The target is a bacterial GAF domain-containing protein.

Target sequence: MQKNFTDSSFFALNRLIDVIYRDEEDVGDILFFIVSLATEVMGARGSTIRILEQGTFHLKLASSYGLTKAYLNSGAIDFGKSVTEILAGDIIVINDFENDSRIQNLNAARKEGVRSVIGLPFTVNDTTYTILRVYFGTKKVPSQDEIQFLNSLGKLSCLAIERAAIGHMRIAPTN

Starting minibinder sequence: MSRAEQYLNTPKFRRLKRLFKRYARTQRTSMEKVEELASLVAKEYKIMFREEVEAYGATQEDLRQALLAFYLSDEDDQ

The two are predicted to dock like this:
Amino acid sequence: MQKNFTDSSFFALNRLIDVIYRDEEDVGDILFFIVSLATEVMGARGSTIRILEQGTFHLKLASSYGLTKAYLNSGAIDFGKSVTEILAGDIIVINDFENDSRIQNLNAARKEGVRSVIGLPFTVNDTTYTILRVYFGTKKVPSQDEIQFLNSLGKLSCLAIERAAIGHMRIAPTN
Amino acid sequence: MSRAEQYLNTPKFRRLKRLFKRYARTQRTSMEKVEELASLVAKEYKIMFREEVEAYGATQEDLRQALLAFYLSDEDDQ
């Protein structure tokens, strides 16, 4: 029986909420779960979460799924190496790398088998800055439901990161 | 007001200015680094939104100067 997108996304969000609520996983494992869910539910080639490295203007790779280190290090989409995409505050969709002048290393993308990307920026309290990127092996025009699902995943990633960052300021340990 | 100035006062670009100032202040860094960031943001923003920026006749330098001017202003970025 093939689950539709609504059922798959609902199940994925509930699993993720349970994992976060139990607070038994470190933030790295939660972020890996998020990129895995994004990739699986979207039928994507792979996904990444990048966060702002303290004391720099560059995003650090916090988690990835389904993409090779060669591609991740290639700089194929380099306009997002700084926080500019976050500061612009808008979803960025490249429906087709072959027909978009914003792609900076098309050959690396071709070698990896990625053809399109959806990038969603998130911020919490002006102190946590992340980008969720979902890469596809085909042209992609995201539906409203798909965007809504990715927004939910990204917001949860920010909350998980913020909770980890606040942890040394906690009033009392839960254990 | 010039078309470039009109663009710099659009809600979209005003939001960029506010977020830029907030972000740069949280970095607690030198003015040299803030100028470097403004240059990078202006360059990348123009790439990301080339058609609308060019339609208003705004240059990369216009964007950079607007970011720095707002950062240096006495306004609180709430």

All structures and binding outcomes here are predictions, with no experimental measurements behind them.

What does L19G, in the binder's second helix, do to binding?

Result: The substitution is predicted to be tolerated, and the starting design remains the parent sequence. L19 rests against target L87, which glycine only grazes, so leucine's packing here seems to contribute little.

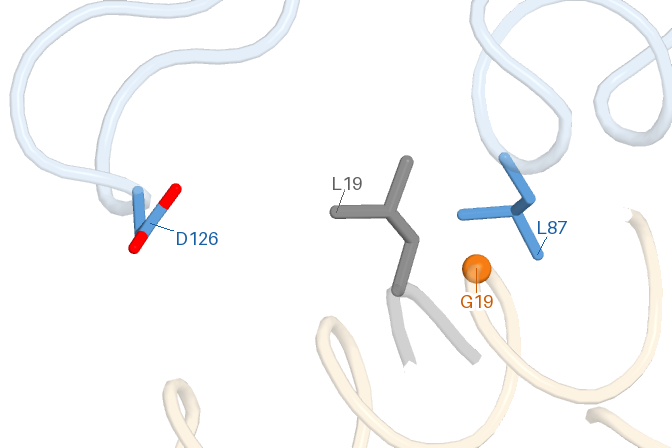
L19G beside target L87 and D126, with the old side chain in gray, the new one in orange and target residues in blue. Here and below, any dashes link polar atoms that lie close in one sampled model; the text goes by what most predictions agree on, which may be fewer bonds.

How does the variant with T26Y, later in that helix, fare?

Result: Expected affinity is about the same, so T26Y is not kept. Threonine has no consistent partner, while tyrosine reaches target T127, apparently to little effect.

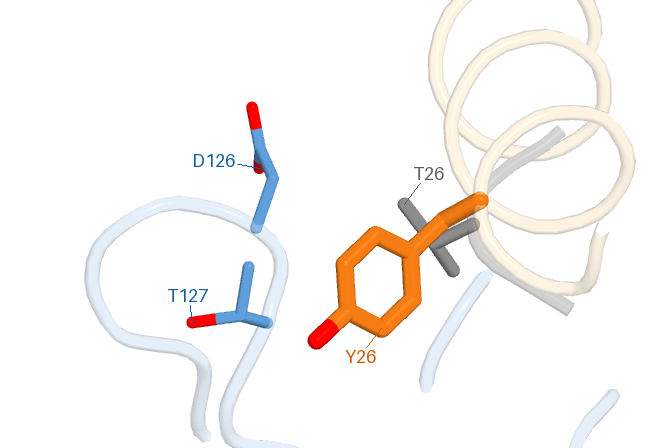
T26Y with target D126 and T127.

What follows from K33M in the binder's third helix?

Result: Binding is predicted to hold steady, and the parent sequence stands. Methionine lies against target F57, which lysine only brushes, and binder Q27 gains a hydrogen bond to the target's G55 backbone. These gains bring no evident benefit.

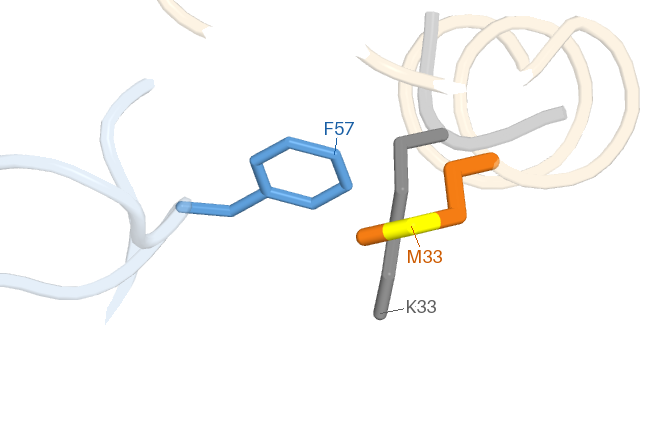
K33M with target F57.

How does Y23K, in the second helix, affect the binder?

Result: This variant is predicted to bind worse and is set aside. Y23 contacts target L52, F57, V83 and Y129 and hydrogen-bonds to the T56 backbone. The lysine variant cannot be placed reliably, but a flexible, charged chain is probably a poor replacement for a ring among these largely nonpolar residues.

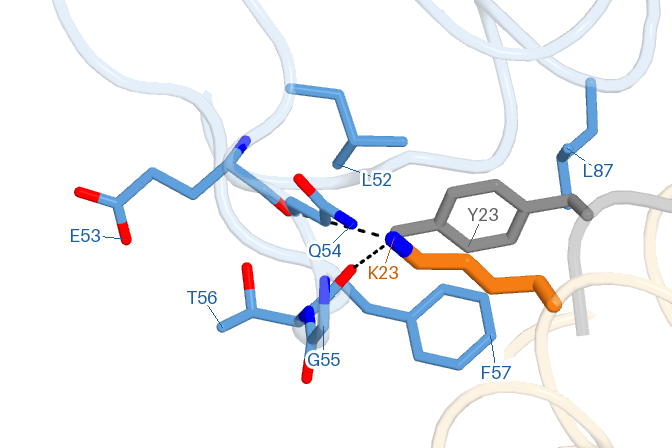
Y23K with target L52 through F57 and L87.

What is the effect of Q6E in the binder's first helix?

Result: It is predicted to be neutral and is not carried forward. Neither side chain maintains contact with the target. Binder Q27 again picks up a hydrogen bond to the backbone of target G55, with no apparent advantage.

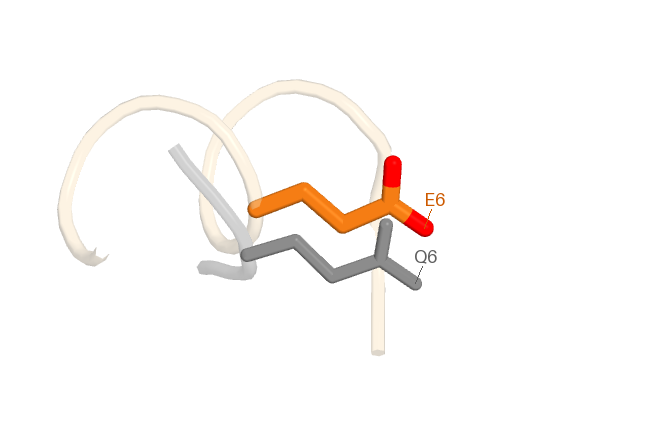
Q6E, with no target residue near enough to show.

How does L19F compare with the parent sequence?

Result: Predicted binding is much the same, so leucine stays. Phenylalanine leans on target L87 as leucine does. Together with the glycine variant, this suggests that bulk matters little at binder position 19.

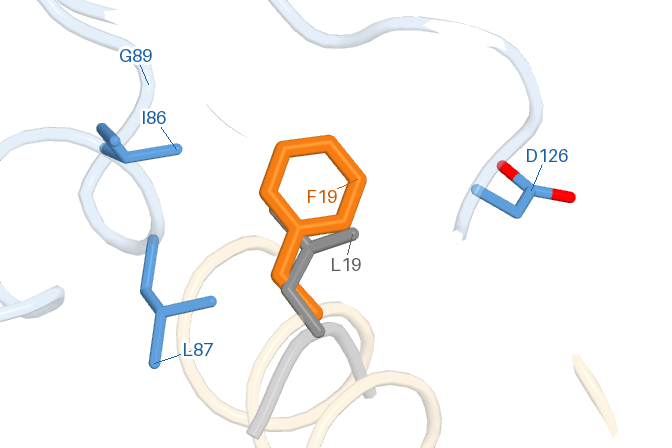
L19F with target I86, L87, G89 and D126.

What happens with F20M, one position along the second helix?

Result: F20M is expected to enhance affinity and enters the parent sequence. Both side chains contact target L87, but binder L40 now also meets target F57. Flexible methionine may let the helices settle against the target more comfortably than a rigid ring does.

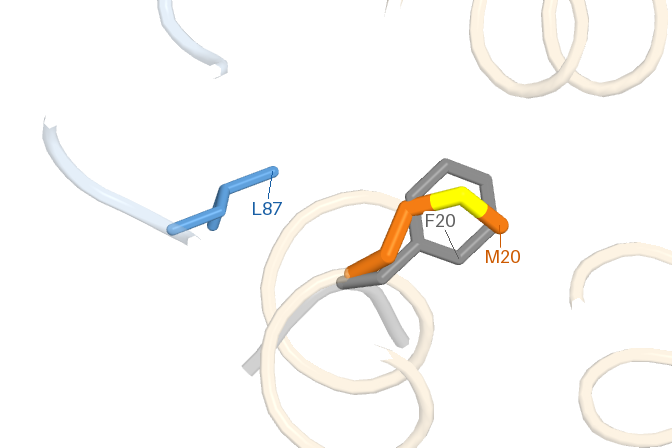
F20M with target L87.

How does the binder respond to M48V in its third helix?

Result: The substitution is predicted to be damaging, and M48 is retained. Methionine spans target F79, E85 and I92, and its backbone hydrogen-bonds to target R102. Valine keeps only F79 and I92, while binder E44 loses touch with F79. The short, branched side chain probably lacks the necessary reach.

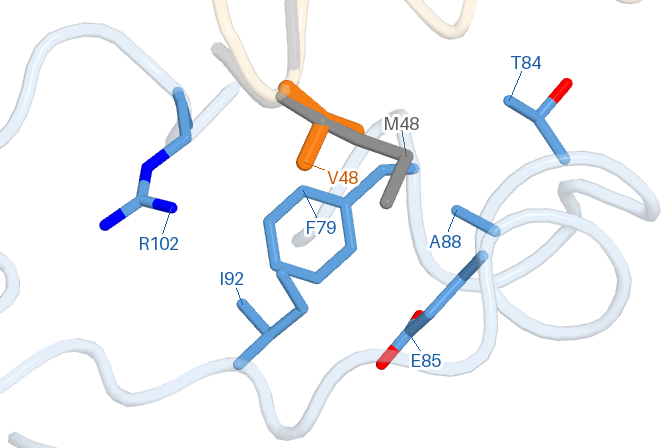
M48V with target F79, T84, E85, A88, I92 and R102.

What does L40W do in the same helix?

Result: This variant is predicted to bind far worse and is dropped. L40 sits against target F57, whereas tryptophan yields no dependable binding arrangement. Its large double ring may not fit the space that leucine occupies.

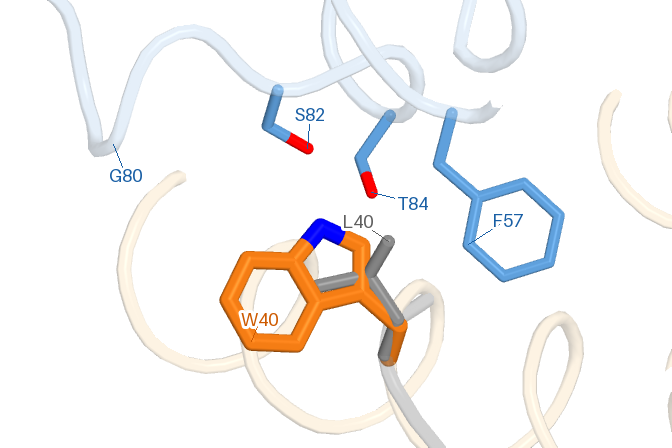
L40W with target F57, G80, S82 and T84.

How does E44Q, also in the third helix, turn out?

Result: It is expected to reduce affinity, so glutamate stays. E44 contacts target F79 and T84 and hydrogen-bonds to S82 and T84. Glutamine touches these residues without forming those bonds, and the backbone bond from binder M48 to target R102 also disappears. A carboxylate likely suits this serine and threonine patch better than a neutral amide.

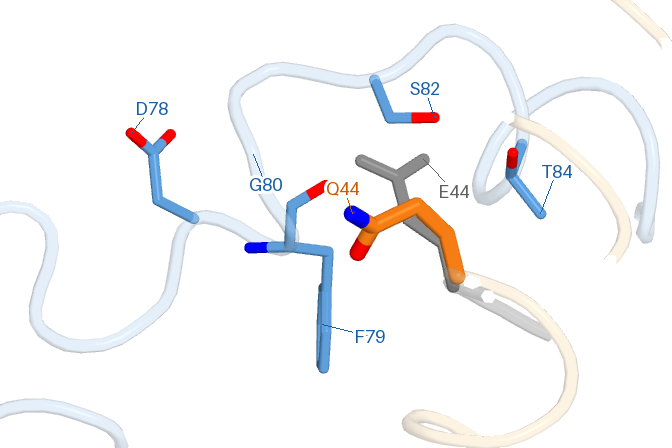
E44Q with target D78, F79, G80, S82 and T84.

What comes of T29F, in the loop between the binder's second and third helices?

Result: T29F is predicted to be highly advantageous and joins F20M in the parent sequence. Threonine touches only target F57, while phenylalanine covers G55 as well. Binder Y23 gains a hydrogen bond to the G55 backbone, and binder Q27 settles against target Q54 and G55. In exchange, Y23 loses target F57 and V83, and binder F49 loses target A88. The new ring plausibly seats the binder more snugly around this target loop.

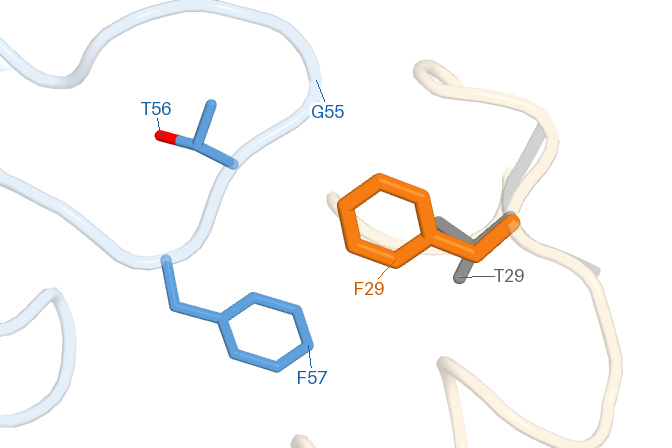
T29F with target G55, T56 and F57.

What if F29Y adds a hydroxyl to that ring?

Result: The variant is predicted to bind worse, and F29 remains. Tyrosine keeps target F57 and hydrogen-bonds to the T56 backbone, but gives up G55. Binder Y23 also loses its bond to G55, although binder F49 regains target A88. Accommodating the hydroxyl seems to disturb the fit around G55.

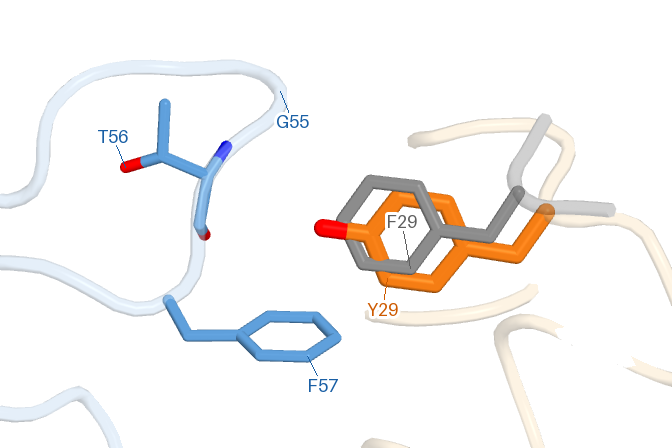
F29Y with target G55, T56 and F57.

How does F49Y fare in the loop after the binder's third helix?

Result: It is predicted to be tolerated, but is not adopted. Tyrosine preserves the contact with target I92, adds A88 and D90, and hydrogen-bonds to D90. Binder M48 loses its backbone bond to target R102, which may offset those gains.

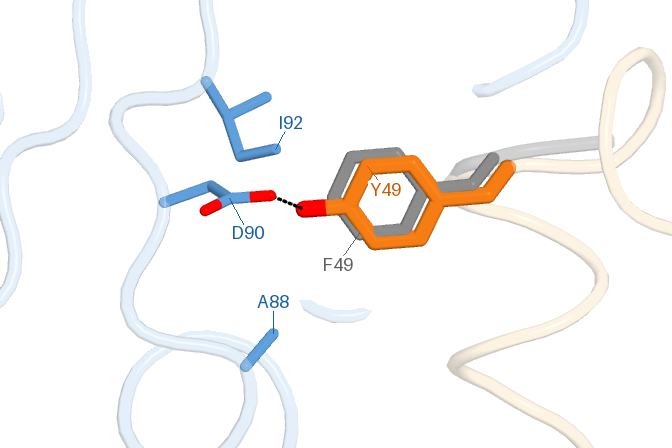
F49Y with target A88, D90 and I92.

Back in the second helix, what is the effect of L19N?

Result: This variant is predicted to bind better and becomes the parent sequence. Asparagine still lies against target L87 and adds a hydrogen bond to its backbone. That bond is the likely benefit, since leucine, glycine and phenylalanine have no side-chain donor.

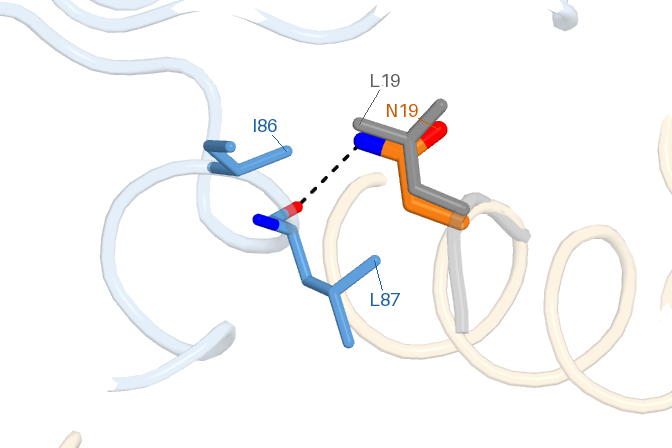
L19N with target I86 and L87.

What does F49I do in the binder's loop?

Result: The substitution is expected to reduce affinity sharply and is rejected. F49 rests on target I92, but the isoleucine variant's placement is too uncertain to assign contacts. Given the tolerance for tyrosine, a flat aromatic ring may matter here more than hydrophobicity alone.

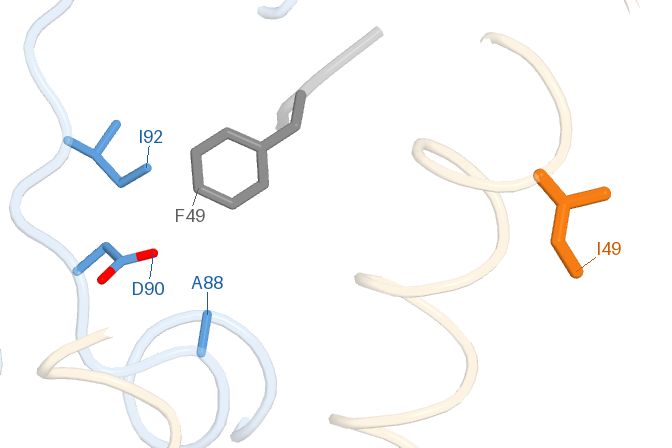
F49I, with the variant overlaid on the parent's pose, beside target A88, D90 and I92.

How does L37Y, in the third helix, change binding?

Result: It is predicted to be severely damaging, so leucine is kept. L37 contacts target F57; tyrosine adds V83 and L87, and binder F29 reaches target T56. The contacts do not explain the loss, though the larger ring could strain the fit.

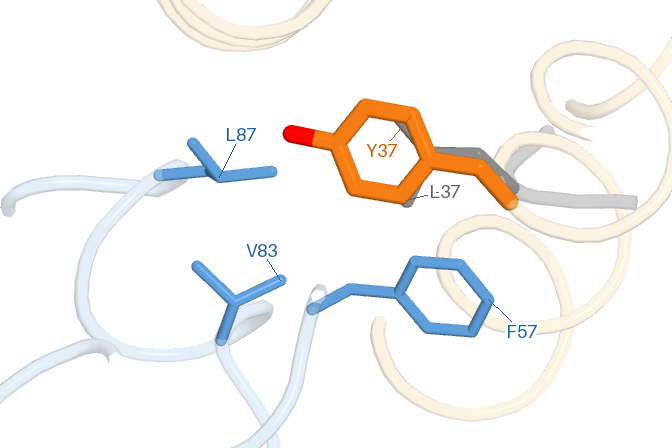
L37Y with target F57, V83 and L87.

What happens with L37Q at the same position?

Result: This variant is predicted to bind far worse, leaving the parent sequence unchanged. Glutamine touches target F57 just as leucine does, so contacts again offer no explanation. Both replacements introduce a polar group, suggesting that the site prefers a nonpolar side chain of leucine's shape.

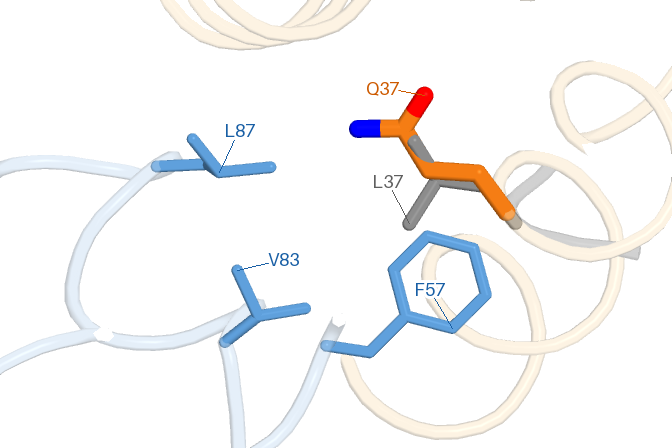
L37Q with target F57, V83 and L87.

The best design overall carries L19N, F20M and T29F, and is predicted to bind far better than the starting minibinder.

Final sequence: MSRAEQYLNTPKFRRLKRNMKRYARTQRFSMEKVEELASLVAKEYKIMFREEVEAYGATQEDLRQALLAFYLSDEDDQ

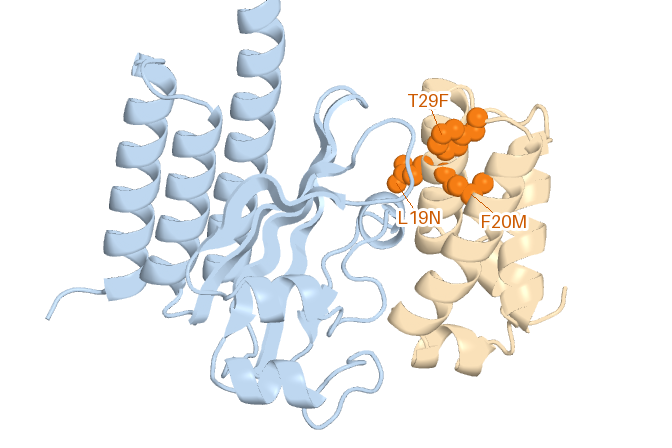
The final complex, with the target in pale blue, the binder in pale orange and side chains that differ from the start as orange spheres.

The predictions favor a binder that surrounds the target's G55 to F57 loop with tyrosine at position 23, phenylalanine at 29 and leucines at 37 and 40. Beside target L87, they favor flexible methionine at binder position 20 and an asparagine at 19 that can hydrogen-bond to the target backbone. Binder E44 supplies a carboxylate for target S82 and T84, binder M48 provides the length to span target F79, E85 and I92, and an aromatic ring at binder position 49 covers I92.

On the binder, the predictions argue most strongly against tyrosine or glutamine at 37, tryptophan at 40 and isoleucine at 49. They also disfavor lysine at 23, tyrosine at 29, glutamine at 44 and valine at 48. Extra contacts alone do not ensure better predicted binding: shape and polarity appear to need to match each site.